Biochemist: The target is a DUF4440 domain-containing protein from Acidobacteriota.

Target sequence: MPEDRADDSYAIYSTLLKSGPIEWREASRRQWLIGDTTNATPLSTACQAPEAGPLRMNPHQAVEAPPERQTEWAEVLADYDRHCHDVVRLNRQSFRTDLPVHLLNTEDRYRYMRDPNKPPAELAHGAGMHQFTEVFFNANHTLALVEEGMWCGSLCGNWMWVVLQRKQDGWEMLPWVRAAAFS

Starting minibinder: MSAIERKLARIRRVLESRGYSRFSISVHLRDGDPADAPGVDPDDLEITPRRPAPDGPVFIVNYRRR

Backbone model:
């Protein structure tokens, strides 16, 4: 991951984990299963065309920024257009959290997906298999966009865009997203 | 509580964890949607969406029919 993007990206990933619903946090006390690359699952559709189906929306369509933030948002969308196909390897040591992160390589993801109700013992703890896109930024890194996913079997999935703004010592989520995919 | 009610409650908690407090959920069944990677329950319901609140987002849940 480019050095200028890395610190803020890992801060955002860590924020999303810490702020997850209580069910995820309770289930993940012993580990958080996260794909070891951005777009790490075959379920990712982050770079779909703008008119792609309603299951997963392109951020040009799925996100409504308020009028006063349109210039910042246009820069984030341009960053998305340039980088949305990038696959970046995640580094466990770079996560800014004490949470027990467990990065899944391709083989581990396949083994989990084969039978999420009876995963291998080392993958048996957690809320499910999480994945992230790269984080897309405006030029000043005051506004950010990321897609997060979680899947734990049939009818146990969610994929949604999250918009965040920089605060003094972290990132705050903004409720600008109009659509997400759930199963 | 039915399976659908449990699913909607989980979806609501995920959305609330991301800062949403007012929203609508629209449920659609579709054939052959290539973006629908999870398996589809044959008992899936079609729910007619209510109009969203003017300032609230609409979240879409889609299923592929088996």
């Amino acid at each position: 991951m480019p050095e200028d993007r890395a610190d803020d990206s890992y801060a955002i990933y860590s924020t999303l984990l810490k702020s997850g619903p209580i069910e995820w946090r309770e289930a993940s006390r012993r580990q958080w299963l996260i794909g070891d690359t951005t777009n790490a699952t075959p379920l990712s559709t982050a770079c779909q065309a703008p008119e792609a189906g309603p299951l997963r929306m392109n951020p040009h369509q799925a996100v409504e920024a308020p009028p006063e933030r349109q210039t910042e948002w246009a820069e984030v969308l341009a960053d998305y257009d340039r980088h949305c196909h990038d696959v970046v390897r995640l580094n466990r040591q770079s996560f800014r959290t004490d949470l027990p992160v467990h990065l899944l390589n391709t083989e581990d993801r396949y083994r989990y997906m084969r039978d999420p109700n009876k995963p291998p013992a080392e993958l048996a703890h957690g809320a499910g298999m999480h994945q992230f896109t790269e984080v897309f930024f405006n030029a000043n890194h005051t506004l950010a966009l990321v897609e997060e996913g979680m899947w734990c079997g049939s009818l146990c999935g969610n994929w949604m865009w999250v918009v965040l703004q920089r605060k003094q010592d972290g990132w705050e989520m903004l409720p600008w997203v109009r659509a997400a995919a759930f199963s | 509580m039915s399976a659908i009610e449990r699913k909607l409650a989980r979806i609501r908690r995920v959305l609330e964890s991301r800062g949403y407090s007012r929203f609508s959920i629209s449920v659609h069944l579709r054939d052959g949607d290539p973006a629908d990677a999870p398996g589809v329950d044959p008992d899936d319901l079609e729910i007619t969406p209510r109009r969203p609140a003017p300032d609230g987002p609409v979240f879409i849940v889609n299923y592929r029919r088996r």

Structural biologist: All structures and outcomes here are computed predictions, unverified by measurement.

Biochemist: Is the L15F/R18M/F59Y variant predicted to bind less well than the starting design?

Structural biologist: Yes, less well, and it cannot be placed reliably. The binder's L15 and F59 originally touch target M160, while R18 forms a salt bridge with target E148. Methionine cannot keep that bridge, though any of the mutations could be responsible.

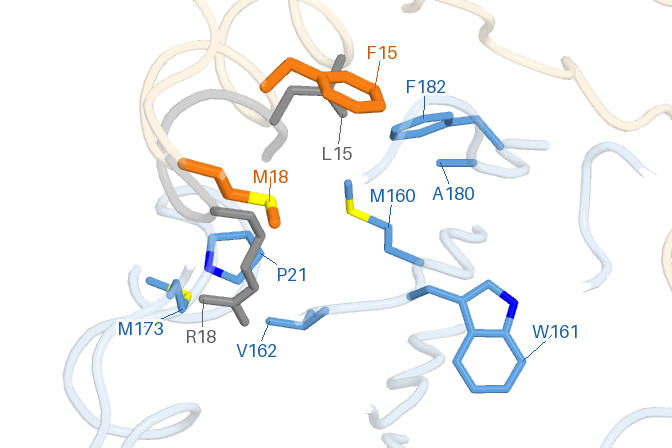
R18M and L15F near target M160, M173 and F182, with old side chains gray, new ones orange and target residues blue. Each close-up shows one of several predicted models, with close polar atoms joined by dashes; the text follows the consensus of the predictions, so the two can differ.

Biochemist: Does V14W/S17R/D36Q render the binder less effective in the model?

Structural biologist: Yes, less effective, again with an uncertain pose. In the parent, our best design so far, helix residue V14 meets target F182, and S17 meets target G20 and P21. Larger side chains may crowd these spots.

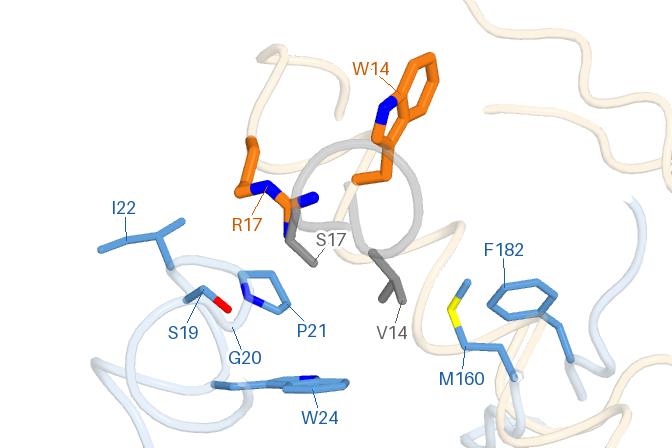
V14W and S17R laid onto the parent's pose, near target G20, P21 and F182.

Biochemist: Is G19R/V61M/R66S expected to bind worse?

Structural biologist: No, about equally, so the parent stays. R19 reaches target M173, and M61, in the second strand, pairs its backbone with target A180. But the pose shifts and the binder's Y20 loses its hydrogen bond to target V177, perhaps offsetting those gains.

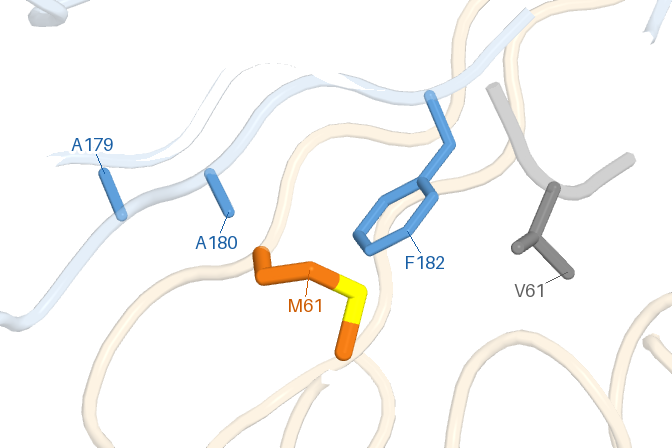
V61M near target A180 and F182, with the old binder laid onto the new pose.

Biochemist: R30F/A37V/Y63L would impair predicted recognition of the target. True?

Structural biologist: Not true; recognition would improve, making this the parent. Previously unengaged positions join in: F30 touches target L55, and L63 lies along target V177 to A179. V37 stays unengaged. The binder shifts, and its residues 59, 61 and 63 form backbone hydrogen bonds with target F182, A180 and R178. This strand pairing plausibly explains the gain.

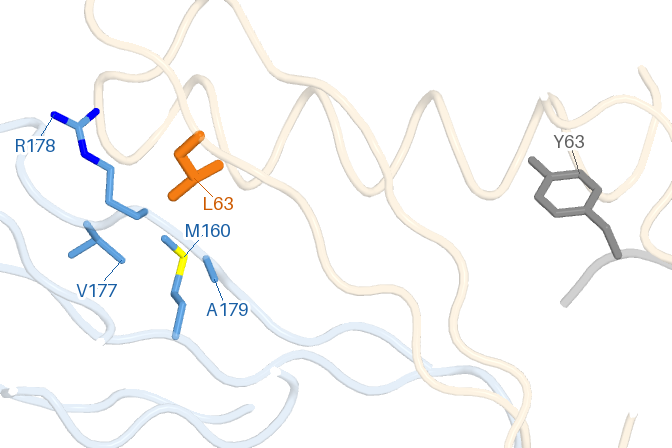
Y63L near target V177, R178 and A179, with the old binder laid onto the new pose.

Biochemist: Does the S17A/H28Y/V61A variant bind less well than the parent in the model?

Structural biologist: No, it binds better, and is carried forward. A17 keeps target G20 and P21, A61 keeps target A180 and F182, and Y28 loses the histidine's contact with target L55. These contacts don't explain the improvement.

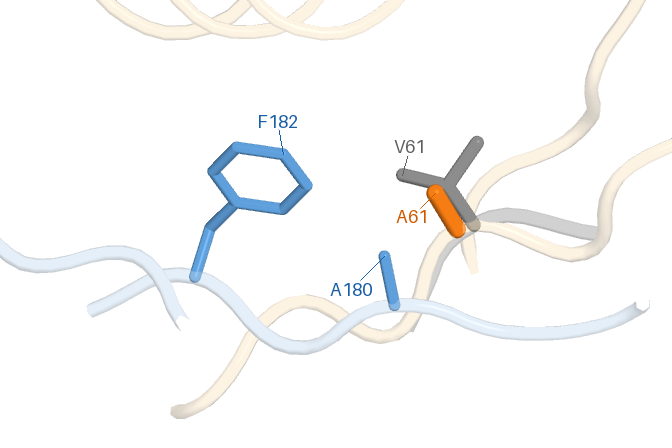
V61A beside target A180 and F182.

Biochemist: Is P57D predicted to render the binder less effective?

Structural biologist: Yes, far less effective, with no dependable pose. The binder's P57 rests against target L155. Aspartate suits that greasy neighbour poorly, and losing proline may also loosen the loop before the pairing strand.

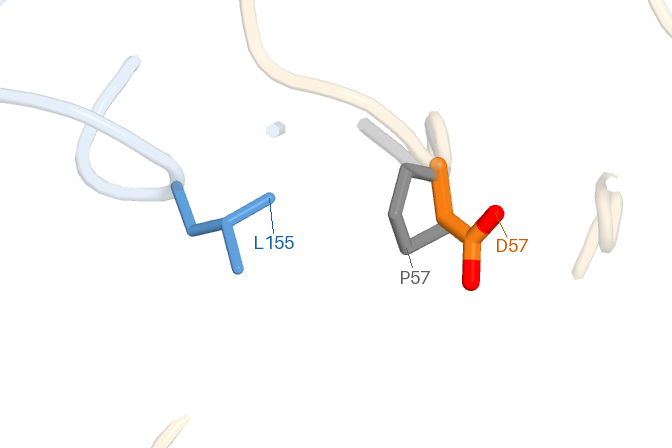
P57D beside target L155.

Biochemist: Is R13I/Y20F/R51N going to bind worse, by the predictions?

Structural biologist: Yes, far worse, and the pose shifts. I13 loses the salt bridge to target E23. F20, lacking a hydroxyl, loses the hydrogen bond to target V177's backbone. N51 loses a salt bridge to target E147 and contact with W159. Their separate costs are unknown.

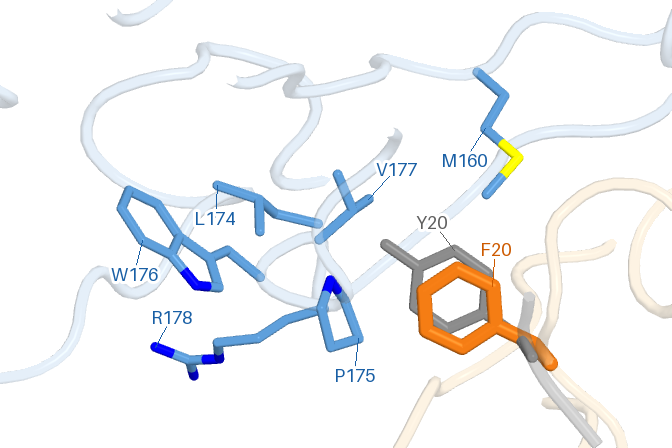
Y20F near target M160, P175 and V177.

Biochemist: R18F/P34G would impair modelled recognition. True?

Structural biologist: True, recognition would be impaired. Position 34 is unengaged either way. F18 nestles among target W24, M160, V162 and M173, but gives up arginine's hydrogen bonds to target L16 and S19 and its bridge to E148. Nonpolar contact apparently cannot replace them.

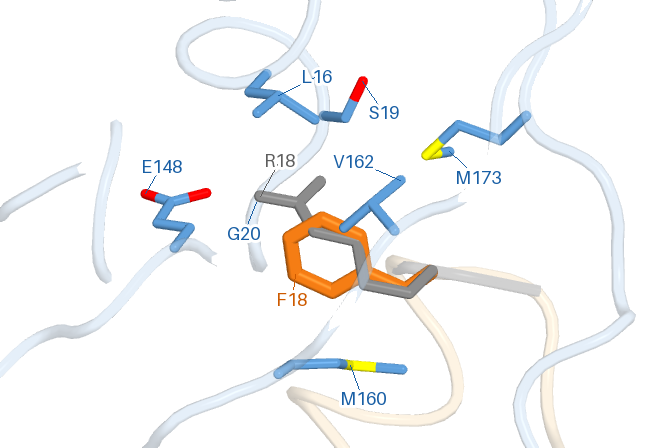
R18F among target L16, S19, E148 and M160.

Biochemist: Should we expect the I11Y/R51S variant to bind less well than the parent?

Structural biologist: Yes, less well. Y11 touches target F182 just as isoleucine does, while S51 loses target E147 and W159. Those losses could matter, though tyrosine's bulk might too.

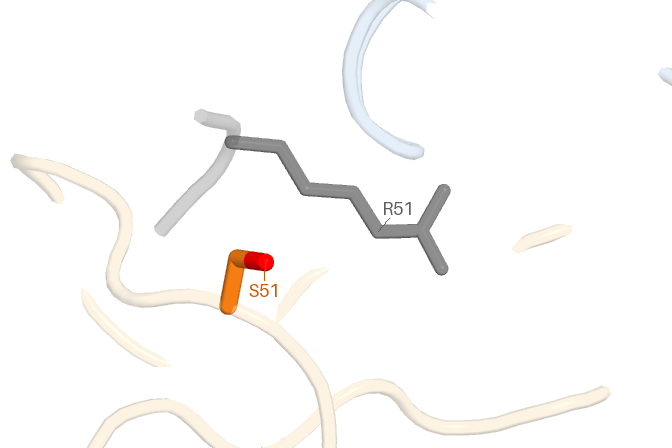
R51S, with the old binder laid onto the new pose and no target residue close enough to draw.

Biochemist: Does K7R/D55R render the binder less effective in the predictions?

Structural biologist: No, more effective, and it becomes the parent. In the first helix, R7 keeps lysine's hydrogen bonds to the backbone of target L155 and S183, adding others to G157's backbone and N158. Arginine's branched tip suits such clustered acceptors, and probably outweighs R55 losing aspartate's bond to target S154.

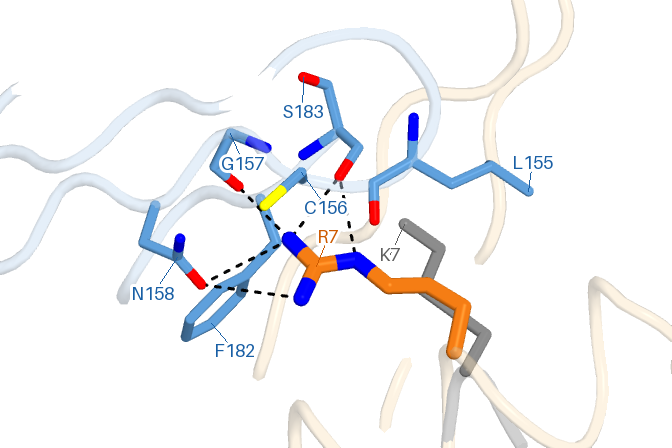
K7R near target L155, G157, N158 and S183.

Biochemist: Is R13Y/R66I expected to bind worse?

Structural biologist: Yes, worse. Y13 only grazes target E23, where arginine forms a salt bridge, and position 66 has little contact to lose. The binder's R10 takes over E23 but releases target L155, so the replacement bridge may come at a price.

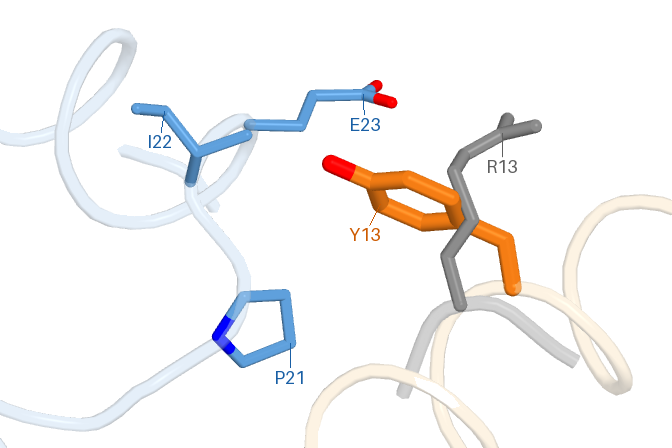
R13Y near target P21, I22 and E23.

Biochemist: S26D would impair predicted recognition. True?

Structural biologist: Not true; recognition stays steady, and we keep the parent. The pose shifts, but neither residue at this first-strand position has a lasting target contact.

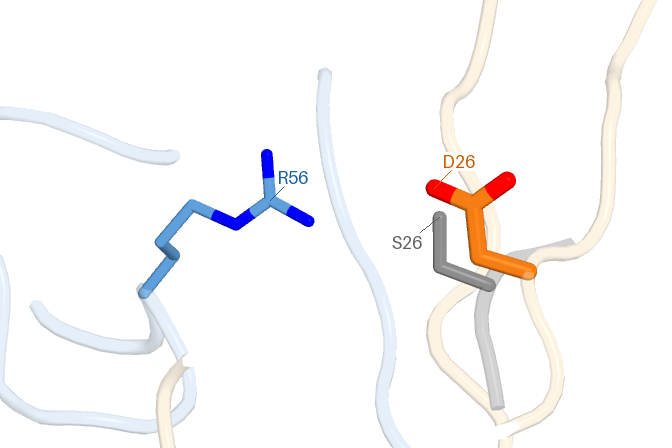
S26D near target R56.

Biochemist: Is the L15E/Y28F/R65A variant predicted to bind less well than the parent?

Structural biologist: Yes, far less well, with no trustworthy placement. The parent's Y28 and R65 hardly engage the target, whereas L15 sits against target M160 and F182. A charge in that hydrophobic patch is the likeliest cause.

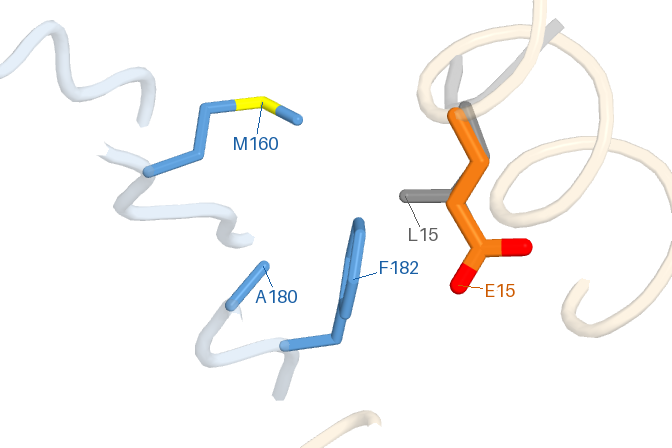
L15E near target M160, A180 and F182.

Biochemist: Does L63M render the binder less effective in the model?

Structural biologist: No, more effective, so it is carried forward. M63 preserves the backbone bonds to target R178 and contact with V177, and also reaches A179. Its longer, flexible side chain probably fits this stretch more closely.

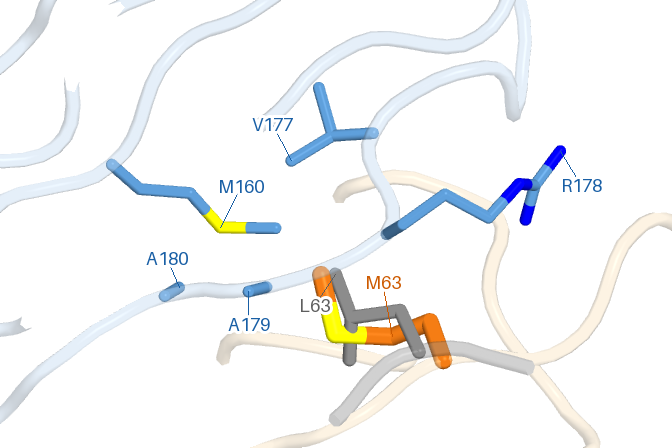
L63M beside target V177, R178 and A179.

Biochemist: Is S26D/P57D/M63L going to bind worse, by the predictions?

Structural biologist: Yes, far worse. D26 remains unengaged, D57 loses target L155, and L63 loses target V177 to A179. The pose shifts, breaking some of R7's hydrogen bonds. Leucine pairs well in earlier parents, so I suspect P57D most.

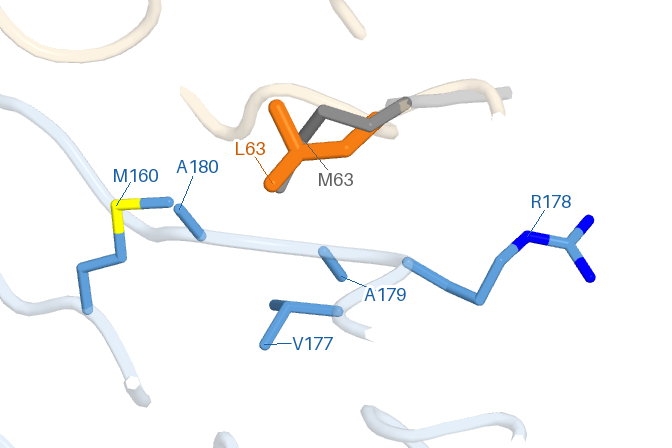
M63L near target V177, R178 and A179.

Biochemist: Y20W/I60K/M63E would impair modelled recognition. True?

Structural biologist: True, recognition would be greatly impaired, and the binder sits differently. K60 loses target P54 and A181, E63 loses its strand pairing, and W20 moves onto target V177 to A180 without tyrosine's hydrogen bonds. Charges on the pairing strand and extra bulk at 20 could each contribute.

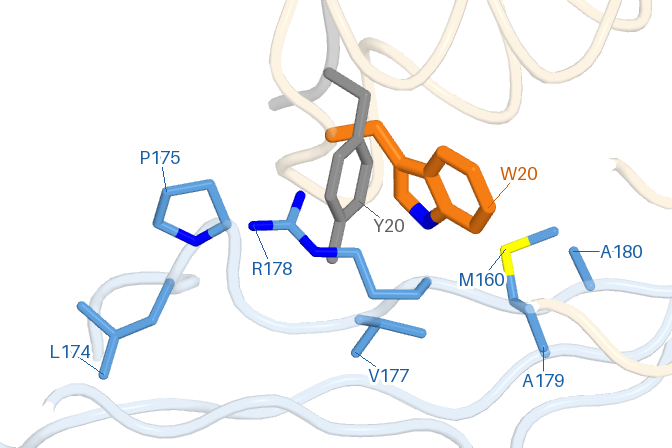
Y20W near target M160, P175 and V177.

Biochemist: Is the S26D/P57D variant expected to bind less well than the parent?

Structural biologist: Yes, far less well, even with M63 retained. D26 touches nothing steadily, D57 loses target L155, and the binder's P52 leaves target W151 as the pose shifts. Since S26D alone is neutral in an earlier parent, this points again to P57D.

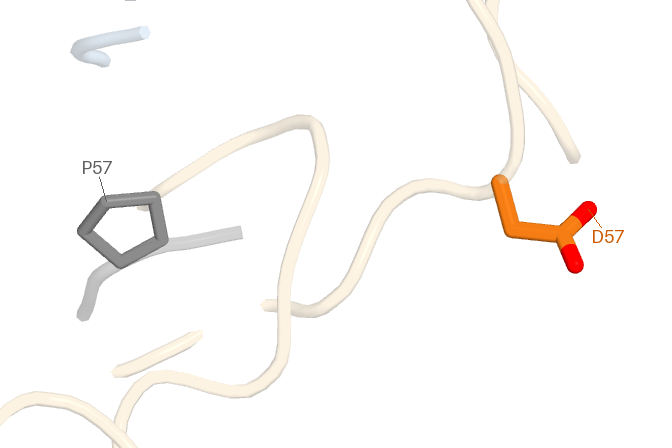
P57D, with the old binder laid onto the new pose and no target residue close enough to draw.

Biochemist: Which design is best overall?

Structural biologist: The one carrying K7R/S17A/H28Y/R30F/A37V/D55R/V61A/Y63M. It is predicted to bind far better than the start, with a confidently modelled interface.

Final sequence: MSAIERRLARIRRVLEARGYSRFSISVYLFDGDPADVPGVDPDDLEITPRRPAPRGPVFIANMRRR

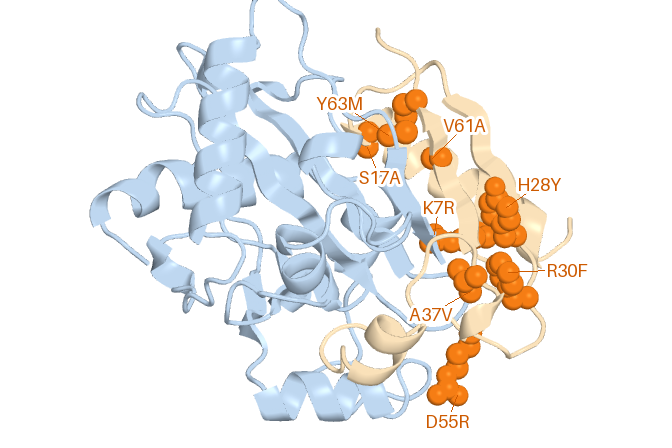
The final complex, with the target pale blue, the binder pale orange and side chains that differ from the start as orange spheres.

Biochemist: What does this target want from a binder?

Structural biologist: The predictions favor a binder strand pairing with target R178 to F182 and carrying nonpolar side chains: F59, I60, A61 and M63, where methionine beats leucine. Just before it, they favor proline at 57 against target L155.

On the binder's helix, they favor aliphatic I11, V14 and L15 against the patch formed by target F182, W24 and M160, with a small residue at 17 beside target P21. Arginines supply the polar contacts: R7 to target L155, G157, N158 and S183, R13 to target E23, and R18 to target S19 and E148. The binder's Y20 offers both a ring for target M160 and hydrogen bonding to the target backbone.

The clearest thing to avoid is aspartate at 57. Less certainly, because these mutations come in groups, the predictions disfavor charges at 15, 60 and 63, bulkier residues at 11, 14, 15 and 17, and replacing R13, R18, Y20 or R51.